The target is a DUF3783 domain-containing protein from Clostridium, and the sequence given may be just one domain of it.

Target sequence: MENKSQVLIYGFTNDEISQIKETFNESKIPSILTLSESMAKMKINDIMEGKENLTDDTKLPDEKLVLFNNVSDKKIEKVIPAVIKISNKKPIFAVVTPVSINWSLKYLIEHMIDERSWYLKNNKK

Starting nanobody, numbered sequentially along the chain: QVQLVQSGGGLVQAGGSLRLSCAASVRGFTVMAMGWYRQAPGKQRELVADILSSGSTDYADSGKGRFTISRDNAKNTVYLQMNRLKPEDTAVYYCHAFLRGRGSIDAWGQGTQVTVSS

Predicted structure:
Amino acid sequence: MENKSQVLIYGFTNDEISQIKETFNESKIPSILTLSESMAKMKINDIMEGKENLTDDTKLPDEKLVLFNNVSDKKIEKVIPAVIKISNKKPIFAVVTPVSINWSLKYLIEHMIDERSWYLKNNKK
Amino acid sequence: QVQLVQSGGGLVQAGGSLRLSCAASVRGFTVMAMGWYRQAPGKQRELVADILSSGSTDYADSGKGRFTISRDNAKNTVYLQMNRLKPEDTAVYYCHAFLRGRGSIDAWGQGTQVTVSS
Repeated sequence: MENKSQVLIYGFTNDEISQIKETFNESKIPSILTLSESMAKMKINDIMEGKENLTDDTKLPDEKLVLFNNVSDKKIEKVIPAVIKISNKKPIFAVVTPVSINWSLKYLIEHMIDERSWYLKNNKK
Repeated sequence: QVQLVQSGGGLVQAGGSLRLSCAASVRGFTVMAMGWYRQAPGKQRELVADILSSGSTDYADSGKGRFTISRDNAKNTVYLQMNRLKPEDTAVYYCHAFLRGRGSIDAWGQGTQVTVSS
């Protein structure tokens, strides 16, 4: 079963999206999918399969997300600093896993916020 | 040392209720998320419900409105209340936990059979 290499992004401005797409093209990342708040209750797997957006008034946290699916560690390490430089605030970076592929976009973002809080609490500078 | 111990399955008539429990015995890890998955014969394992330590929940459509997930953070225990059960809910139900410590672990319970007869 083939697993498509792609990146899902959420919460960036149109100008930021344009710059990110240019950066990812230079790094040979073949597919970028821009997420919207209307996808909040959609499962990650359904979004990646291109299923129709549900009309939904569910709100998402005010976060930026870069979600990697089947992208090599080398490419990820190269693009993260570039995206941080483009963004007006630090995005959440995550990879799709056999567990998280089943999560809704909203649940995934909330989980990542909890992970960030755990890291900050246990990793003060 | 991580162990998830499940209880609460069994045989029930259609329209009935069951409550599943899963306790996480963990040392050196924080239990970030817990949830329930199920697998019927010949099908892939599918999400039923997940819950974060903050209480935020995610439900699959198949059980929405009938199933309720909850957790007791002090006991690292997750519950699935299943109401108005249907024969199509028949499956092995697996507890899942996402653990964070020195690394990340997806841990799974042993499975419990739920059988709903018509």

Every structure here is a prediction, and each verdict on binding is computed from the modelled interface rather than measured.

The first mutant swaps S to R at position 53, in the nanobody's CDR2, and the change is expected to help. The serine only grazes the target's D114, and the arginine does no more, so the contacts don't account for the gain. A positive charge near an acidic stretch of helix may be favorable even without a direct pairing. This mutant becomes the template, the running best on which further swaps are made.

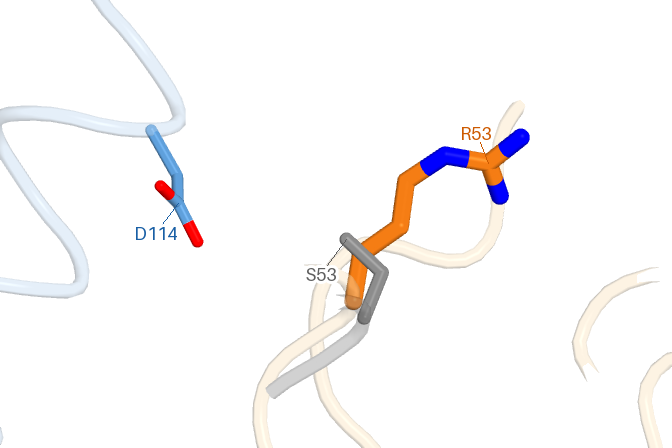
The S to R swap at binder position 53 is shown with the target's D114, with the old side chain in gray, the new one in orange and target residues in blue. Dashes in these pictures mark polar contacts in a single prediction; some don't hold up in repeat predictions, and the text doesn't count them.

Swapping L to F at position 52, also in CDR2, has a strongly negative predicted effect. The leucine rests against the target's Y107, E110 and H111, which lie together on one helix face. With phenylalanine, the model cannot place the nanobody with confidence, so there are no new contacts to read. A rigid ring may be too bulky for a spot that leucine already fills.

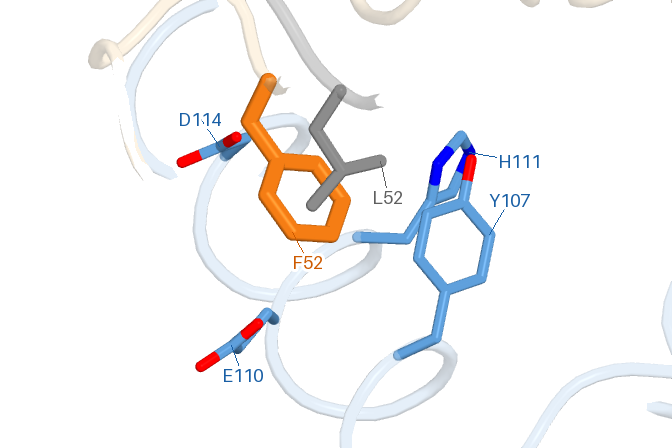
The L to F swap at binder position 52 is shown with the target's Y107, E110, H111 and D114.

The next mutant combines M to N at position 32 in CDR1, L to R at 52 and D to N at 58 in CDR2, and F to Q at 98 in CDR3. Together they are expected to hurt badly. In the template, M32 lies against the target's D114 and W118, L52 covers its helix patch, and F98 leans on the target's H111 and E115. The binder's D58 hydrogen bonds to both the backbone and side chain of the target's S104 and packs against Y107. No reliable complex emerges for the mutant. Making three hydrophobic contact residues polar at once could explain that, but no single swap can be blamed.

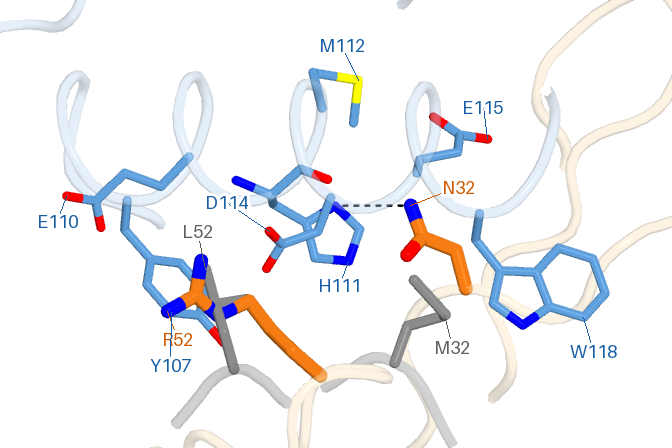
The swaps L to R at binder position 52 and M to N at 32 are shown with the target's Y107, E110, H111, M112, D114, E115 and W118.

A change of L to I at position 52 is expected to hurt. Isoleucine keeps leucine's contacts with the target's Y107, E110 and H111 and even adds D114, so touching more residues does not mean fitting better. The two side chains have the same size and hydrophobicity, but isoleucine branches closer to the backbone. Taken with the phenylalanine result, this suggests a site that is particular about shape.

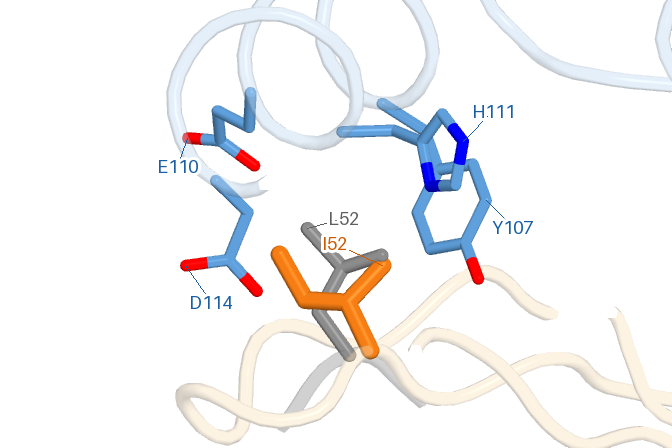
The L to I swap at binder position 52 is shown with the target's Y107, E110, H111 and D114.

For R to W at position 100, in CDR3, the predicted effect is sharply negative. The arginine lies against the target's W118 in the template, and in the starting design it also forms a salt bridge with E115. The tryptophan mutant has no dependable binding pose. Arginine can rest its long, flexible side chain on an aromatic ring while offering a positive charge to nearby acids, and a stiff, neutral indole probably cannot fill both roles.

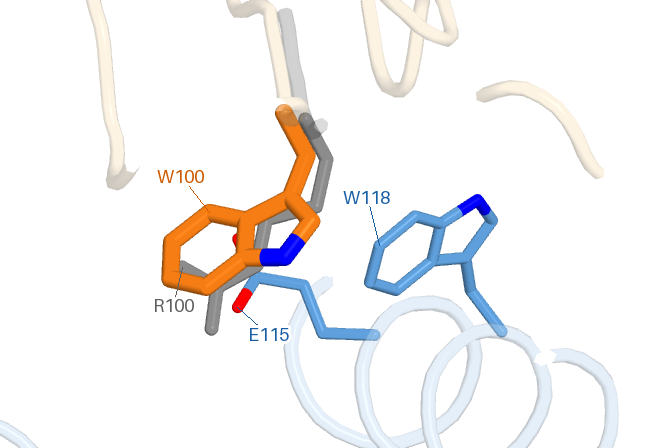
The R to W swap at binder position 100 is shown with the target's E115 and W118, with the mutant laid onto the earlier design's pose.

Swapping M to F at position 32 is expected to help. Where the methionine touches the target's D114 and W118, the phenylalanine reaches H111 and E115 as well, spanning about two turns of the helix. Elsewhere, the binder's A33 now packs against the target's W103, and its R53 forms a salt bridge with D114. The flat ring may seat the nanobody more snugly and so let its neighbors engage. F32 joins R53 in the template.

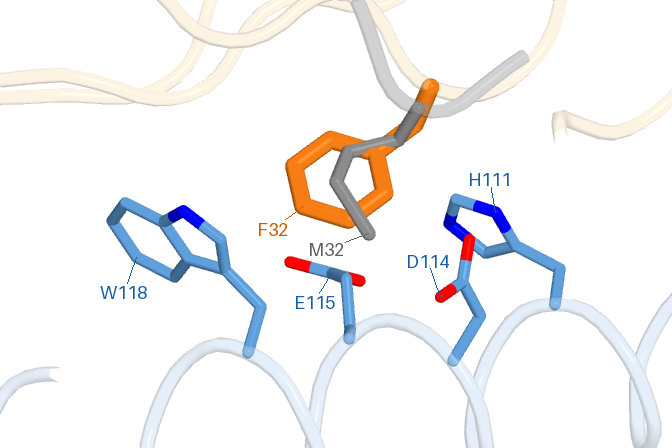
The M to F swap at binder position 32 is shown with the target's H111, D114, E115 and W118.

With F to H at position 98, the predicted effect is negative. The phenylalanine packs against the target's H111 and E115, while the histidine keeps the H111 contact and hydrogen bonds to E115 instead. Polar groups give up water when they enter an interface, and in this template the new bond may not repay that cost and the loss of nonpolar surface.

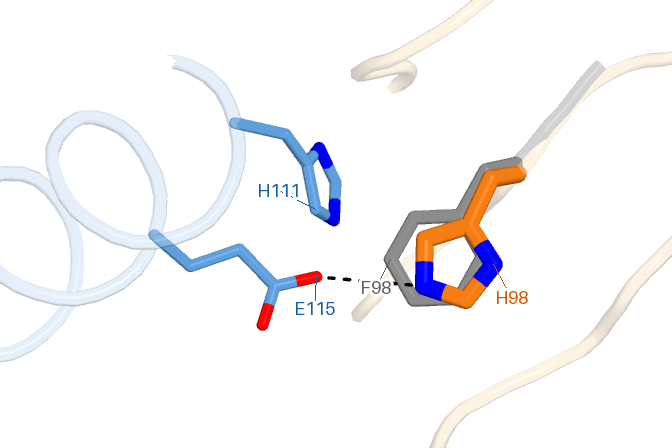
The F to H swap at binder position 98 is shown with the target's H111 and E115.

The swap of F to Y at position 32 is expected to hurt a great deal. The phenylalanine sits against the target's H111, D114, E115 and W118, and with just one added hydroxyl the model no longer settles on a trustworthy complex. The ring may fit so closely that the hydroxyl has no room, or is buried without a partner.

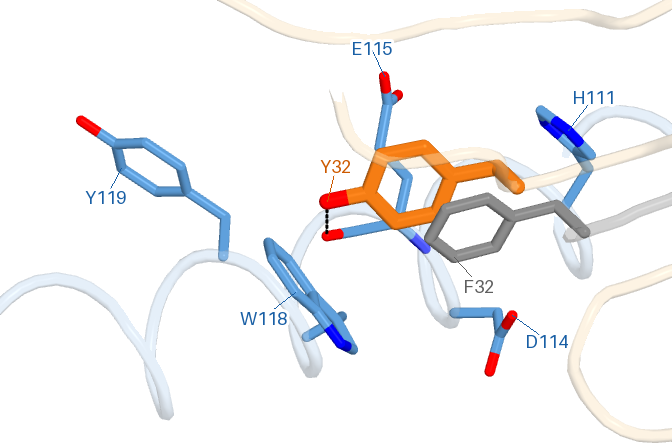
The F to Y swap at binder position 32 is shown with the target's H111, D114, E115, W118 and Y119.

L to F at position 52 comes up again, now in the template carrying F32, and its predicted effect is heavily negative. As before, leucine's packing against the target's Y107, E110 and H111 gives way to an uncertain pose. The same result in two backgrounds strengthens the inference that the ring itself is a poor fit here.

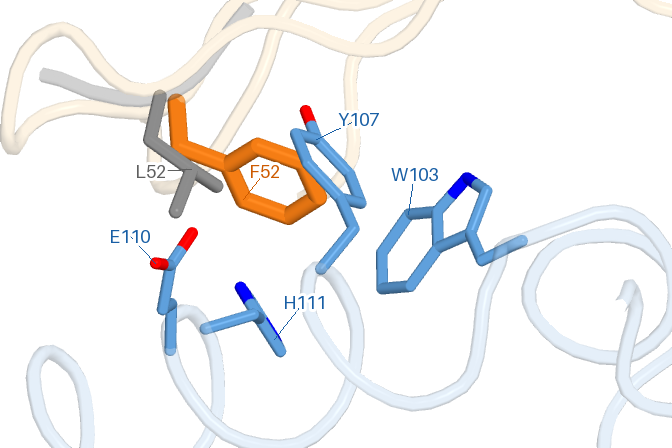
The L to F swap at binder position 52 is shown with the target's W103, Y107, E110 and H111, with the mutant laid onto the earlier design's pose.

Changing F to L at position 98 is expected to make little difference. Leucine keeps the contact with the target's H111, lets go of E115 and picks up W103. Since leucine holds level where histidine falls behind, hydrophobic character seems to matter more than an aromatic ring in this template. F98 stays in place.

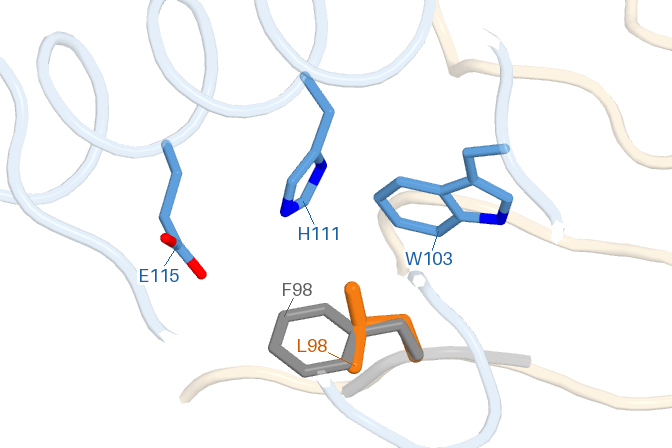
The F to L swap at binder position 98 is shown with the target's W103, H111 and E115.

Another mutant brings together A to V at position 33 in CDR1, I to H at 51 and L to V at 52 in CDR2, and R to E at 100 in CDR3. The predicted effect is strongly negative. In the template, A33 touches the target's W103, the backbone of I51 hydrogen bonds to Y107, and L52 holds its usual patch. The binder's R100 packs against the target's E115 and W118 and forms a salt bridge with E115. The mutant cannot be placed reliably. Putting a negative charge beside E115 and shortening the side chain at 52 are both plausible causes, though their effects cannot be separated from those of the other swaps.

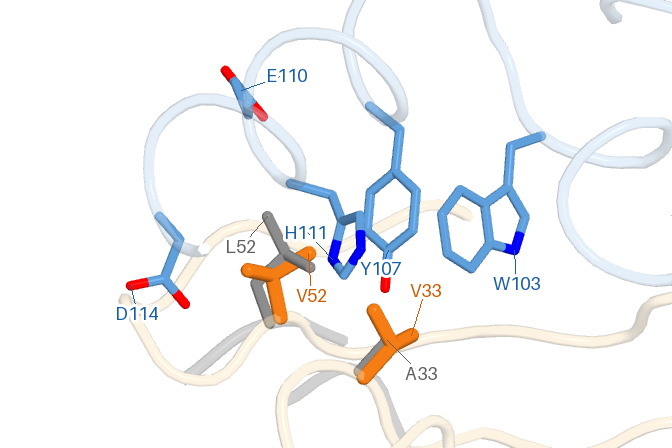
The swaps L to V at binder position 52 and A to V at 33 are shown with the target's W103, Y107, E110, H111 and D114, with the mutant laid onto the earlier design's pose.

The next mutant combines F to G at position 32, D to G at 50 in CDR2, D to L at 58, and F to H at 98. This set is expected to help. G32 has no lasting contact with the target, giving up everything the ring touched. D50 both hydrogen bonds to and packs against the target's W103 and Y107, whereas G50 only brushes Y107. L58 gives up the aspartate's hydrogen bonds to the target's S104 and lies against both W103 and Y107. H98 again touches the target's H111 and hydrogen bonds to E115. Meanwhile the binder's R100 gains a salt bridge with D114, R53 loses its own, and S56 loses a hydrogen bond to the target's E110.

With so much given up, the contacts explain the gain only in part. Removing two aspartates may spare the cost of burying charge against the target's aromatic rings, which leucine suits well, but no swap can take the credit alone. H98 is expected to hurt by itself in the same template, so here it is either offset by the other swaps or better suited to its new surroundings. All four pass into the template.

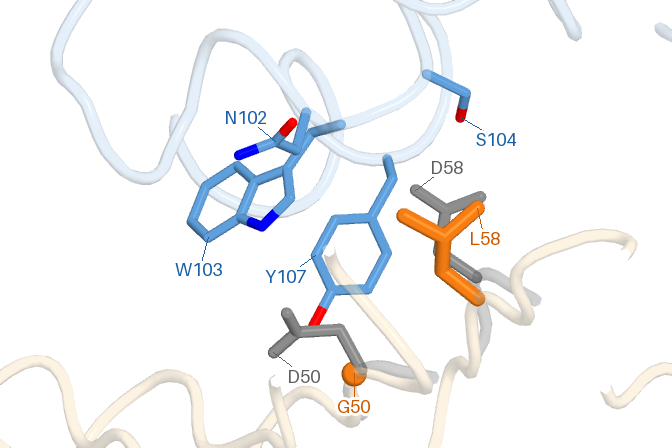
The swaps D to L at binder position 58 and D to G at 50 are shown with the target's N102, W103, S104 and Y107.

A mutant confined to CDR2 carries L to M at position 52, S to F at 56, T to V at 57 and L to I at 58, and it is expected to hurt severely. M52 keeps leucine's contacts and adds the target's D114. F56 packs against the target's Y107 and E110, which the serine only skims, while V57 loses the threonine's faint touch on Y107. I58 holds Y107 but no longer reaches the target's W103, and over in CDR1, T30 loses its hydrogen bond to W118. Those losses may matter, as may replacing L52, but the cause cannot be isolated. Extra hydrophobic surface on this loop is evidently no guarantee of a better prediction.

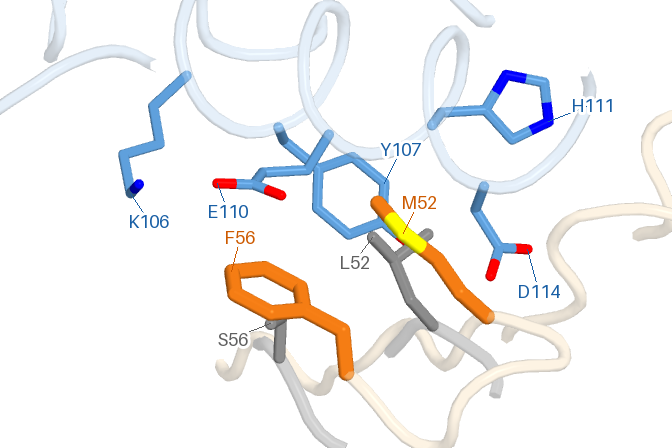
The swaps L to M at binder position 52 and S to F at 56 are shown with the target's K106, Y107, E110, H111 and D114.

The predicted effect of S to I at position 56 is about neutral. The serine's glancing contacts with the target's Y107 and E110 become firmer packing against E110 alone. This position probably lies at the rim, where a hydrophobic side chain gains little from resting on a glutamate. The template keeps S56.

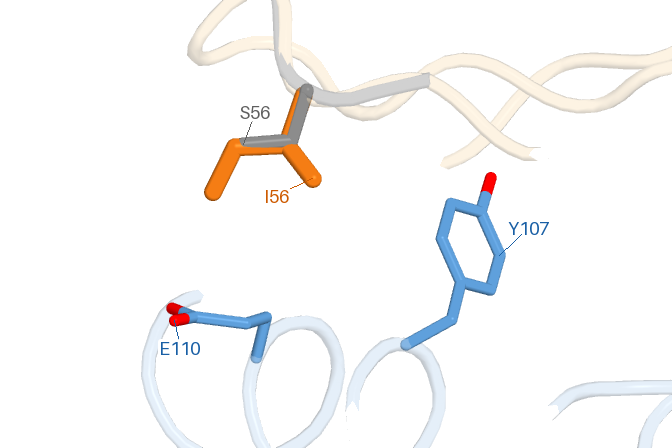
The S to I swap at binder position 56 is shown with the target's Y107 and E110.

Swapping G to H at position 50 is expected neither to help nor to hurt. Glycine hardly reaches the target's Y107, while histidine packs against W103 and Y107 and hydrogen bonds to the latter. The binder's framework residue Y37 also gains packing against the target's V99 and a hydrogen bond to its backbone, but A33 loses its contact with W103. The gains may be cancelled by that loss and by the cost of burying a polar ring. G50 remains in the template.

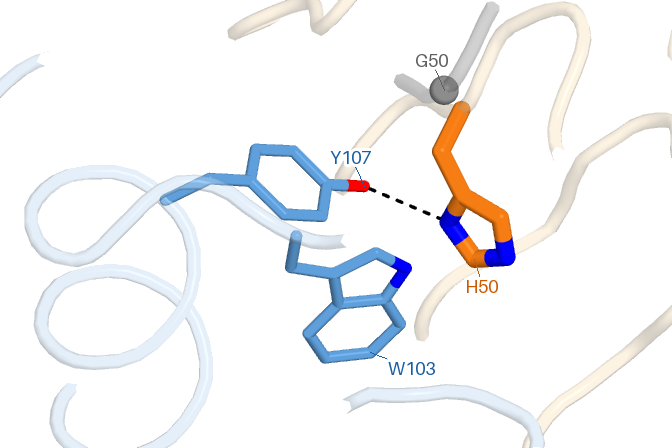
The G to H swap at binder position 50 is shown with the target's W103 and Y107.

The best design overall is therefore the template carrying G32, G50, R53, L58 and H98. Its interface is modelled with confidence, and it is predicted to bind far better than the starting nanobody.

Final sequence: QVQLVQSGGGLVQAGGSLRLSCAASVRGFTVGAMGWYRQAPGKQRELVAGILRSGSTLYADSGKGRFTISRDNAKNTVYLQMNRLKPEDTAVYYCHAHLRGRGSIDAWGQGTQVTVSS

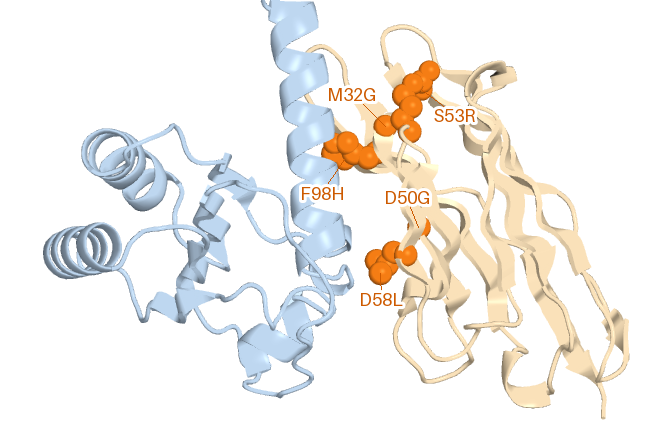
The whole final complex is shown with the target in pale blue, the binder in pale orange and the side chains that differ from the start as orange spheres.

Against this target, the predictions favor a binder that covers the helix face from Y107 to W118 and the neighboring loop at W103. The clearest preferences are for leucine at binder position 52, against the target's Y107, E110 and H111, and for arginine at 100, which rests on W118 and pairs with D114 and E115. Arginine at 53 is also favored over serine near that acidic stretch. Around this core, the binder's T30 hydrogen bonds to the target's W118, the backbone of I51 to Y107, and Y37 to W103. The binder's A33 also touches W103, L47 meets N102, and H96, D106 and W108 gather around V99, though none of these supporting residues is tested alone.

Other preferences come as a set. The best model has leucine at binder position 58 against the target's W103 and Y107, glycines at 32 and 50, and histidine at 98 bonded to E115. While the aspartates at 50 and 58 remain, the predictions instead favor phenylalanine at 32 and phenylalanine or leucine at 98. In the final design, position 50 accepts histidine and position 56 accepts isoleucine without predicted gain. The swaps to avoid are phenylalanine or isoleucine at 52, tyrosine at 32 and tryptophan at 100, and probably an acid at 100 as well. Throughout, the right shape and charge appear to matter more to predicted binding than simply touching more of the target.